How does a binder grip a surface where greasy side chains lie among long, charged ones? This site on a DUF1330 domain-containing protein from Flavobacteriaceae mixes the two across a helical stretch, a loop and neighbouring strands, so a nanobody must cover the nonpolar groups without stranding charges away from water.

Target sequence: MGEQHYVNMNTEQVSDFANNQSKDSVVMLNMVKYKAVVPETGMTGKESYKEYMRQATPFFLKANAEIVFYGSPKHMLIGPEEDILWDDVLIVKYNSVTDFMSMIMDKGYPSNLRAQALLDSRLIHCTPNQKK

Starting nanobody: DVQLVESGGGLVQPGGSLRLSCAASGFTLSIYLMGWFRQAPGKEREFIGAISEDGGSTWYAYSEKGRFTISRDNSKNTLYLQMNSLRPEDTAVYYCAAVDPDFDDGPGQKYWGQGTLVTVSS

This is the structural model for those sequences.
Amino acid sequence: MGEQHYVNMNTEQVSDFANNQSKDSVVMLNMVKYKAVVPETGMTGKESYKEYMRQATPFFLKANAEIVFYGSPKHMLIGPEEDILWDDVLIVKYNSVTDFMSMIMDKGYPSNLRAQALLDSRLIHCTPNQKK
Amino acid sequence: DVQLVESGGGLVQPGGSLRLSCAASGFTLSIYLMGWFRQAPGKEREFIGAISEDGGSTWYAYSEKGRFTISRDNSKNTLYLQMNSLRPEDTAVYYCAAVDPDFDDGPGQKYWGQGTLVTVSS
């Protein structure tokens, strides 16, 4: 219901993903809902997420990441009522499973800063059905 | 009017060295994280390394084995890539990019140069 907060990786799903032998690019669907205020800093969740993205930029580069979509949902035209609408959606392409895994396993990657900014999130691995 | 121009590419024998330069006009490099990338024929563009705005931090691709060194000279508005022990696999078009981490303008925005060709062949 409304009490579950998903801001960290699912260990079983990460293991399945990491064992994926595909050589194809990896597309990640990110949906995020920001905290109103981050208690540790007094910043808004959105401001804190901007700082996460700034600090994460070198690691996104190392992973060959490309942001292919960034947008703010406006209307739930089909689905549950509006009050569960995500704040932002990012779709990020990586060149491979190995590139993505190298990023999240890097001790310098600021995963705690990402988690700190968010009330809830989804990170969904997608395989493109249309090759460029 | 903002431009990045790479230079220093060419033909080099295996084991050789090249130094690539990236000169900016129309903007000041010192406010950007700067990166080097390359693209071999038929392959995805791949990251080589990046350097922070003041030059105090560097990051290299996970596959990098210490043969390449990125540096910058903000007084000359120029970025460098020193490439040593070159191999035929390093043959590619090399690009510099200015990376704008400002989330409000779209995260991951990059300003690309036109590229310089490096060919490593005997």
């Amino acid at each position: 219901m409304g009490e579950q907060h998903y801001v960290n990786m699912n260990t079983e799903q990460v293991s399945d993903f990491a064992n994926n032998q595909s050589k194809d690019s990896v597309v990640m669907l990110n949906m995020v809902k920001y905290k109103a205020v981050v208690p540790e800093t007094g910043m808004t969740g959105k401001e804190s997420y901007k700082e996460y993205m700034r600090q994460a930029t070198p690691f996104f580069l190392k992973a060959n990441a490309e942001i292919v979509f960034y947008g703010s949902p406006k209307h739930m035209l089909i689905g549950p009522e509006e009050d569960i609408l995500w704040d932002d959606v990012l779709i990020v392409k990586y060149n491979s499973v190995t590139d993505f895994m190298s990023m999240i396993m890097d001790k310098g990657y600021p995963s705690n800063l990402r988690a700190q900014a968010l009330l809830d999130s989804r990170l969904i691995h997608c395989t493109p059905n249309q090759k460029k | 009017d903002v431009q990045l121009v790479e230079s220093g590419g060419g033909l080099v024998q295996p084991g050789g060295s090249l130094r690539l330069s990236c000169a900016a006009s129309g903007f000041t490099l010192s406010i950007y994280l700067m990166g080097w990338f390359r693209q071999a024929p038929g392959k995805e563009r791949e990251f080589i390394g990046a350097i922070s705005e003041d030059g105090g931090s560097t990051w290299y691709a996970y596959s990098e084995k210490g043969r390449f060194t990125i540096s910058r000279d903000n007084s000359k508005n120029t970025l460098y890539l020193q490439m040593n022990s070159l191999r035929p696999e390093d043959t590619a078009v090399y690009y510099c990019a200015a990376v704008d981490p400002d989330f409000d303008d779209g995260p991951g925005q990059k300003y690309w140069g036109q590229g310089t060709l490096v060919t490593v062949s005997s």

Every structure and outcome here is computed, and none comes from measurement. Residues are numbered sequentially along each chain, not by an antibody scheme. Each trial changes the reference, meaning the best binder so far, and is compared with it.

## Trial 1: W59->L

Binder W59, in CDR2, rests against target P58 and K62. Suppose W59->L were present. Would the nanobody be predicted to become a poorer binder?

Result: Yes, a far poorer one. No reliable pose emerges, so there are no new contacts to inspect. The broad indole ring may supply coverage that this design cannot spare.

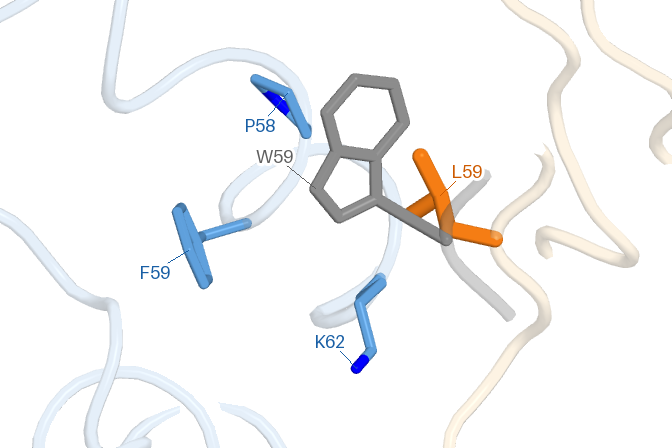
W59->L beside target P58, F59 and K62, with the old side chain gray, the new one orange and target residues blue. Dashes in these pictures mark polar contacts in a single prediction; some don't hold up in repeat predictions, and the text doesn't count them.

## Trial 2: W59->V

Valine now replaces the same tryptophan over target P58 and K62. Briefly: W59->V and predicted binding?

Result: It is greatly impaired, and the nanobody cannot be placed with confidence. Short, branched valine probably covers too little of the helix in this setting.

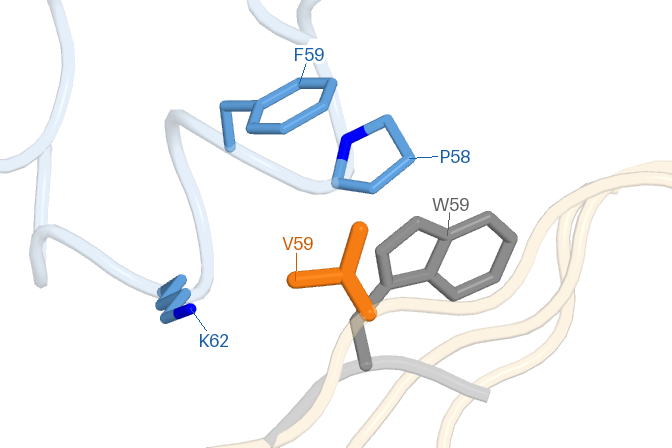
W59->V beside target P58, F59 and K62.

## Trial 3: K110->F

Binder K110, in CDR3, only grazes target L61 and A65. Is predicted binding lost with K110->F?

Result: Yes, it declines sharply, leaving no trustworthy pose. Lysine's faint contacts do not explain so large a loss.

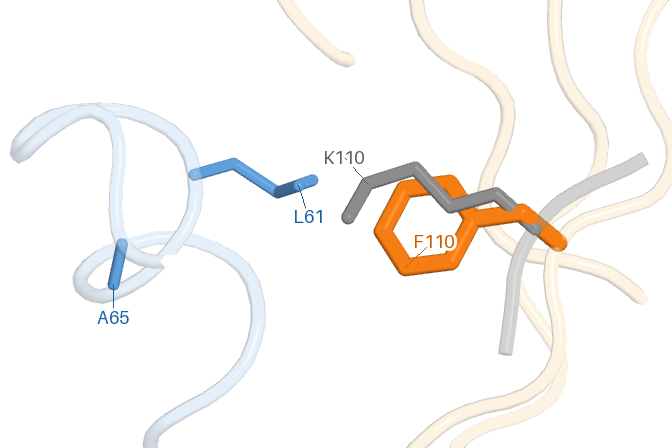
K110->F near target L61 and A65.

## Trial 4: G108->L

Binder G108, in CDR3, has no side chain and just brushes target I67. What's the verdict on G108->L?

Result: Favourable: predicted binding improves, and L108 joins the reference. It lies against target F60, A65 and I67, although binder P101 leaves target R54. Leucine likely fills a nonpolar space between helix and strand that glycine leaves empty.

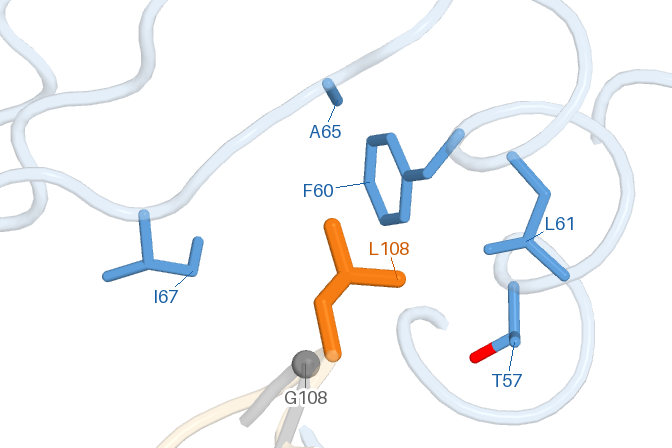
G108->L among target T57, F60, L61, A65 and I67.

## Trial 5: L33->I and D104->Y

Binder L33, in CDR1, touches target P58, while D104, in CDR3, forms a salt bridge with target K50. Does the variant with L33->I and D104->Y gain or lose predicted affinity?

Result: It loses affinity in the model, so the reference stands. I33 meets target T57 and binder V99 reaches target L61, but Y104 finds no lasting partner. The missing salt bridge is a plausible cause, though the changes are not separated.

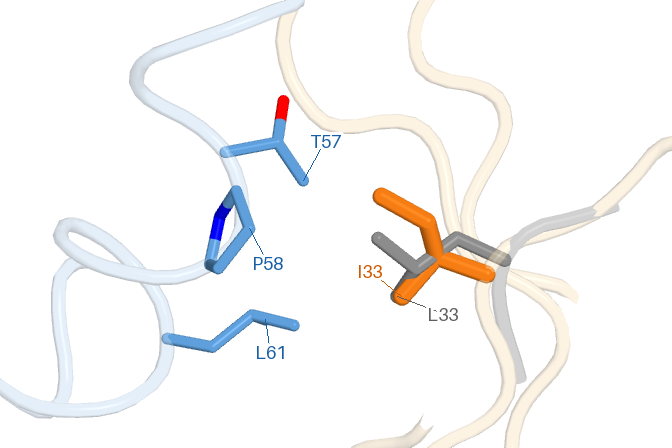
L33->I beside target T57, P58 and L61.

## Trial 6: W59->L and D104->Y

In the reference, binder W59 covers target P58 and binder D104 pairs with target K50. Does combining W59->L with D104->Y sacrifice predicted binding strength?

Result: Yes, a great deal, and neither change is kept. Without a dependable pose, it is only an inference that giving up both ring and charge leaves too little grip.

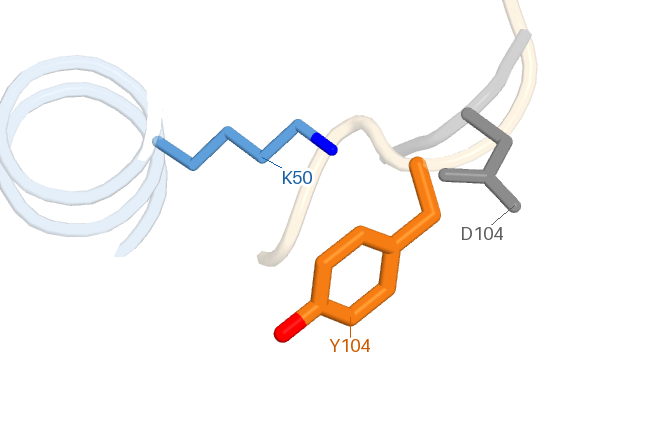
D104->Y near target K50.

## Trial 7: A50->P

Binder A50, in CDR2, makes only glancing contact with target L61. Suppose A50->P were present. Would a poorer binder be expected?

Result: Yes, a much poorer one, with no convincing placement on the target. Proline restricts the backbone and lacks an amide hydrogen, so it may distort the nanobody's binding face.

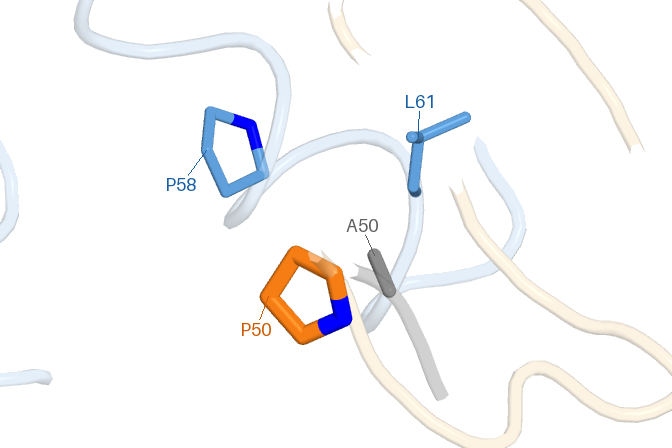
A50->P near target P58 and L61.

## Trial 8: L33->I and W59->L

Binder L33 and W59 both lean on target P58. Briefly: what do L33->I and W59->L together do to predicted binding?

Result: They improve it, and both are carried forward. I33 touches target R54, T57 and P58, while L59 touches target P58, F59 and K62. Binder A50 meets target P58, binder V99 meets target L61, and binder Y60 gains a backbone hydrogen bond to target K62. Binder Y62 loses its hydrogen bonds to target S102 and D106.

Each change has appeared in a losing design, so context matters. Together they may let the target helix settle closer to the nanobody.

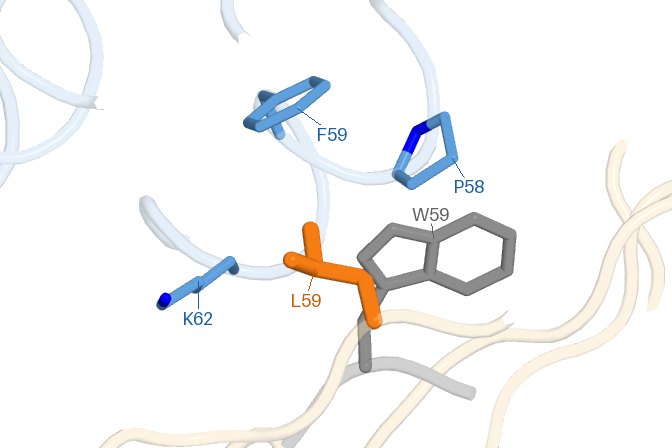
W59->L beside target P58, F59 and K62.

## Trial 9: P107->M

Binder P107, in CDR3, sits against the target's strand residues I67, Y70 and L90. Is modelled binding lost with P107->M?

Result: Yes, it falls steeply. Of those partners, M107 keeps only Y70, and added contacts from binder P101 to target R54 and binder D104 to target K50 do not compensate. Proline's compact ring probably both fits the strands and holds the loop in shape.

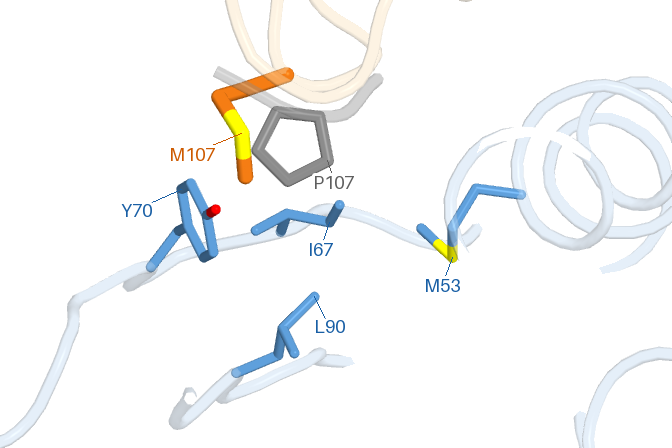
P107->M among target M53, I67, Y70 and L90.

## Trial 10: D100->N

Binder D100, in CDR3, has no persistent contact with the target. What's the verdict on D100->N?

Result: Favourable, with stronger predicted binding, so N100 enters the reference. It has no stable target partner either. However, binder L108 gains target M53 and V92 while leaving T57, and binder K110 hydrogen-bonds to the backbone of target A65. Binder Y60 loses its bond to target K62, and binder P107 leaves target I67. Removing the charge may act indirectly, by letting CDR3 settle differently.

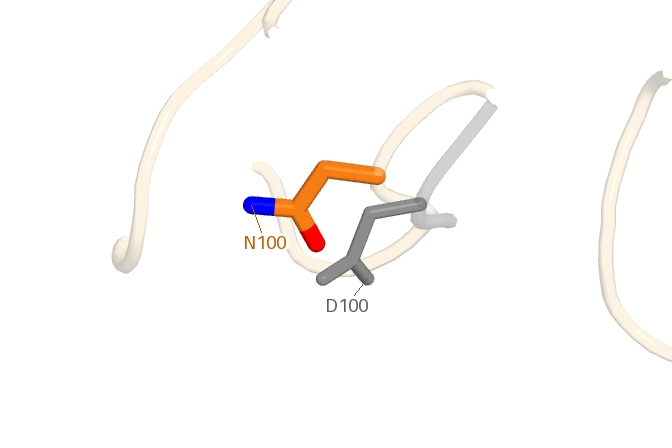
D100->N, with no target residue near enough to be drawn.

## Trial 11: L59->W

Binder L59 contacts target P58, F59 and K62. Does the L59->W variant gain or lose computed affinity?

Result: It is predicted to lose affinity, and leucine stays. W59 touches only target P58. Binder I33, F37 and A50 part from target R54, L61 and P58 respectively, although binder Y62 regains target K62 and D106. The ring that suits the starting design seems to hold neighbouring residues off the helix in this one.

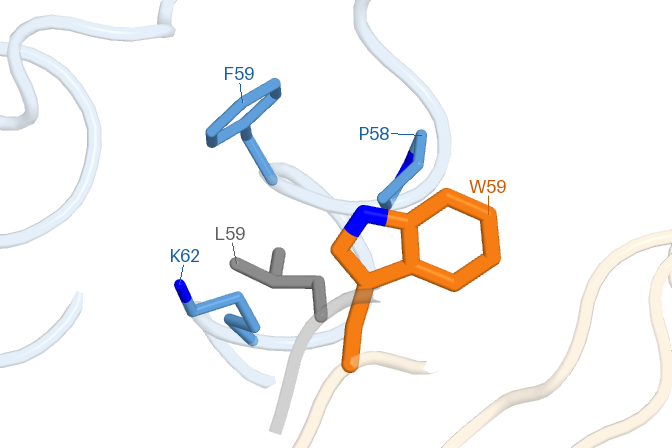
L59->W beside target P58, F59 and K62.

## Trial 12: I33->L and L59->W

Binder I33 lies on target R54 and T57, and binder L59 on target P58, F59 and K62. Does restoring the starting pair, through I33->L and L59->W, sacrifice predicted strength?

Result: Yes, modelled strength is sacrificed. L33 touches target T57 and P58, and W59 touches target P58 and K62. Binder F37 and A50 again lose their helix contacts, and binder E53 loses its salt bridge to target R54. This supports the I33 and L59 pairing without isolating isoleucine's share.

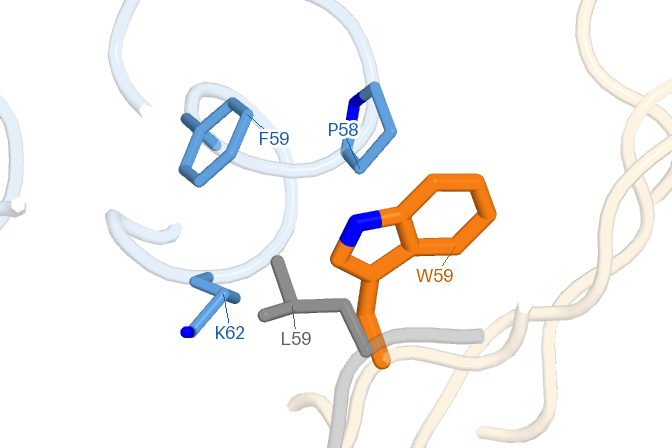
L59->W with target P58, F59 and K62.

## Trial 13: L108->G

Binder L108 nestles among target M53, F60 and V92. Suppose L108->G were present. Would the model rate this a poorer binder?

Result: Yes, a poorer one. G108 scarcely reaches target I67, and binder P107 loses target L90, though binder P101 regains target R54. This mirrors trial 4 and suggests that the leucine's nonpolar bulk is still useful.

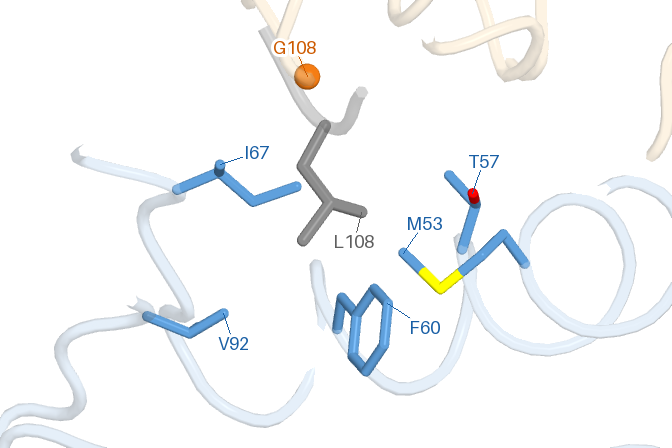
L108->G among target M53, T57, F60, I67 and V92.

## Trial 14: L59->W and P107->I

Binder L59 meets target P58, F59 and K62, while binder P107 meets target Y70 and L90. Is predicted binding lost with L59->W and P107->I?

Result: Yes, it declines greatly. W59 retains only target P58, and I107 touches target M53 and I67 instead of proline's partners. Binder L108 picks up target T57 and I67, but binder I33, A50 and V99 each lose contact along the helix. Tryptophan alone costs less in trial 11, so replacing proline probably adds to the damage.

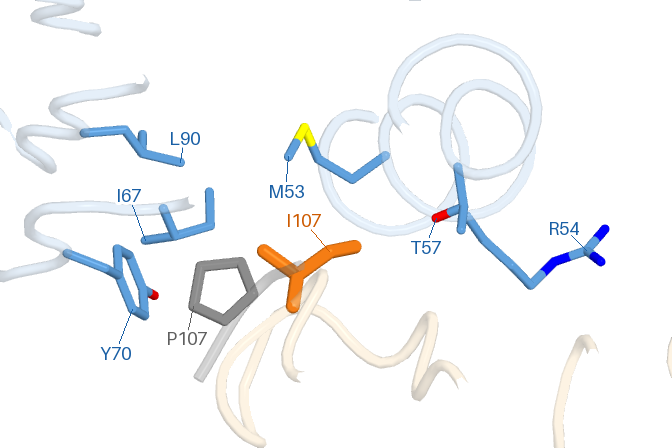
P107->I among target M53, I67, Y70 and L90.

## Trial 15: D104->S and L108->E

Binder D104 forms salt bridges with target K46 and K50, and binder L108 lies against target M53, F60 and V92. What's the verdict on D104->S with L108->E?

Result: Unfavourable, with far weaker predicted binding, so the reference is unchanged. S104 has no consistent partner, and binder F103 leaves target K46, Y49 and K50 while gaining I67. E108 hydrogen-bonds to the backbone of target I67 but brings its negative charge close to target E66. Lost salt bridges, lost nonpolar contact and repulsion could all contribute.

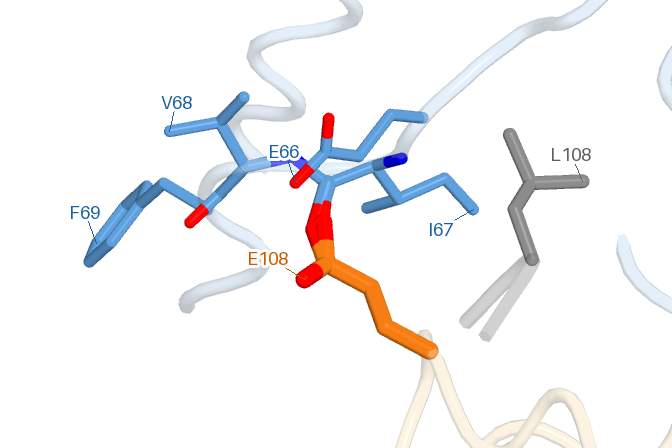
L108->E near target E66, I67, V68 and F69, with the old binder laid onto the new pose.

## What the target favours

The best design comes from trial 10. It carries L33->I, W59->L, D100->N and G108->L, and is predicted to be a far better binder than the starting nanobody, with a confidently modelled interface.

Final sequence: DVQLVESGGGLVQPGGSLRLSCAASGFTLSIYIMGWFRQAPGKEREFIGAISEDGGSTLYAYSEKGRFTISRDNSKNTLYLQMNSLRPEDTAVYYCAAVNPDFDDGPLQKYWGQGTLVTVSS

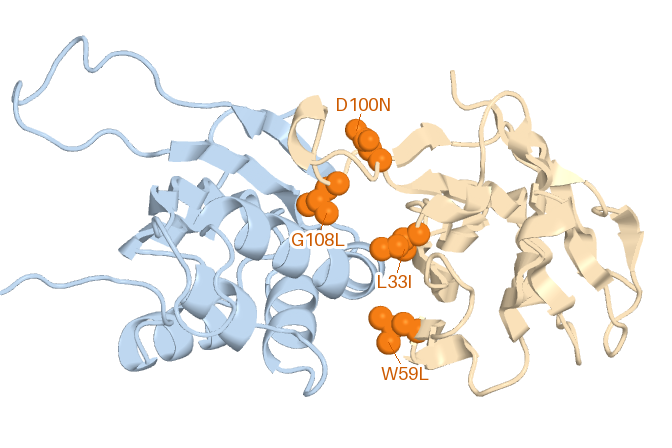
The final complex, with the target pale blue, the binder pale orange and the side chains that differ from the start as orange spheres.

Along the target helix from R54 to K62, the predictions favour closely fitted nonpolar side chains: binder I33, F37, F47, A50, L59 and V99. Positions 33 and 59 are best chosen together, since leucine at 59 succeeds here only in designs that also have I33.

In CDR3, they favour leucine at 108 against target M53, F60 and V92, proline at 107 against target Y70 and L90, and neutral asparagine over aspartate at 100. The aromatic binder F103 spans helix and strands, though no trial varies it. Complementary charges border these contacts, with binder D104 facing target K46 and K50, binder E53 facing target R54, and binder K110 facing target E66.

The predictions argue against proline at binder position 50, phenylalanine at 110, glycine at 108 and replacing P107. Removing the charge at 104 or adding an acid at 108 also looks unfavourable, although those changes appear only in combination with others.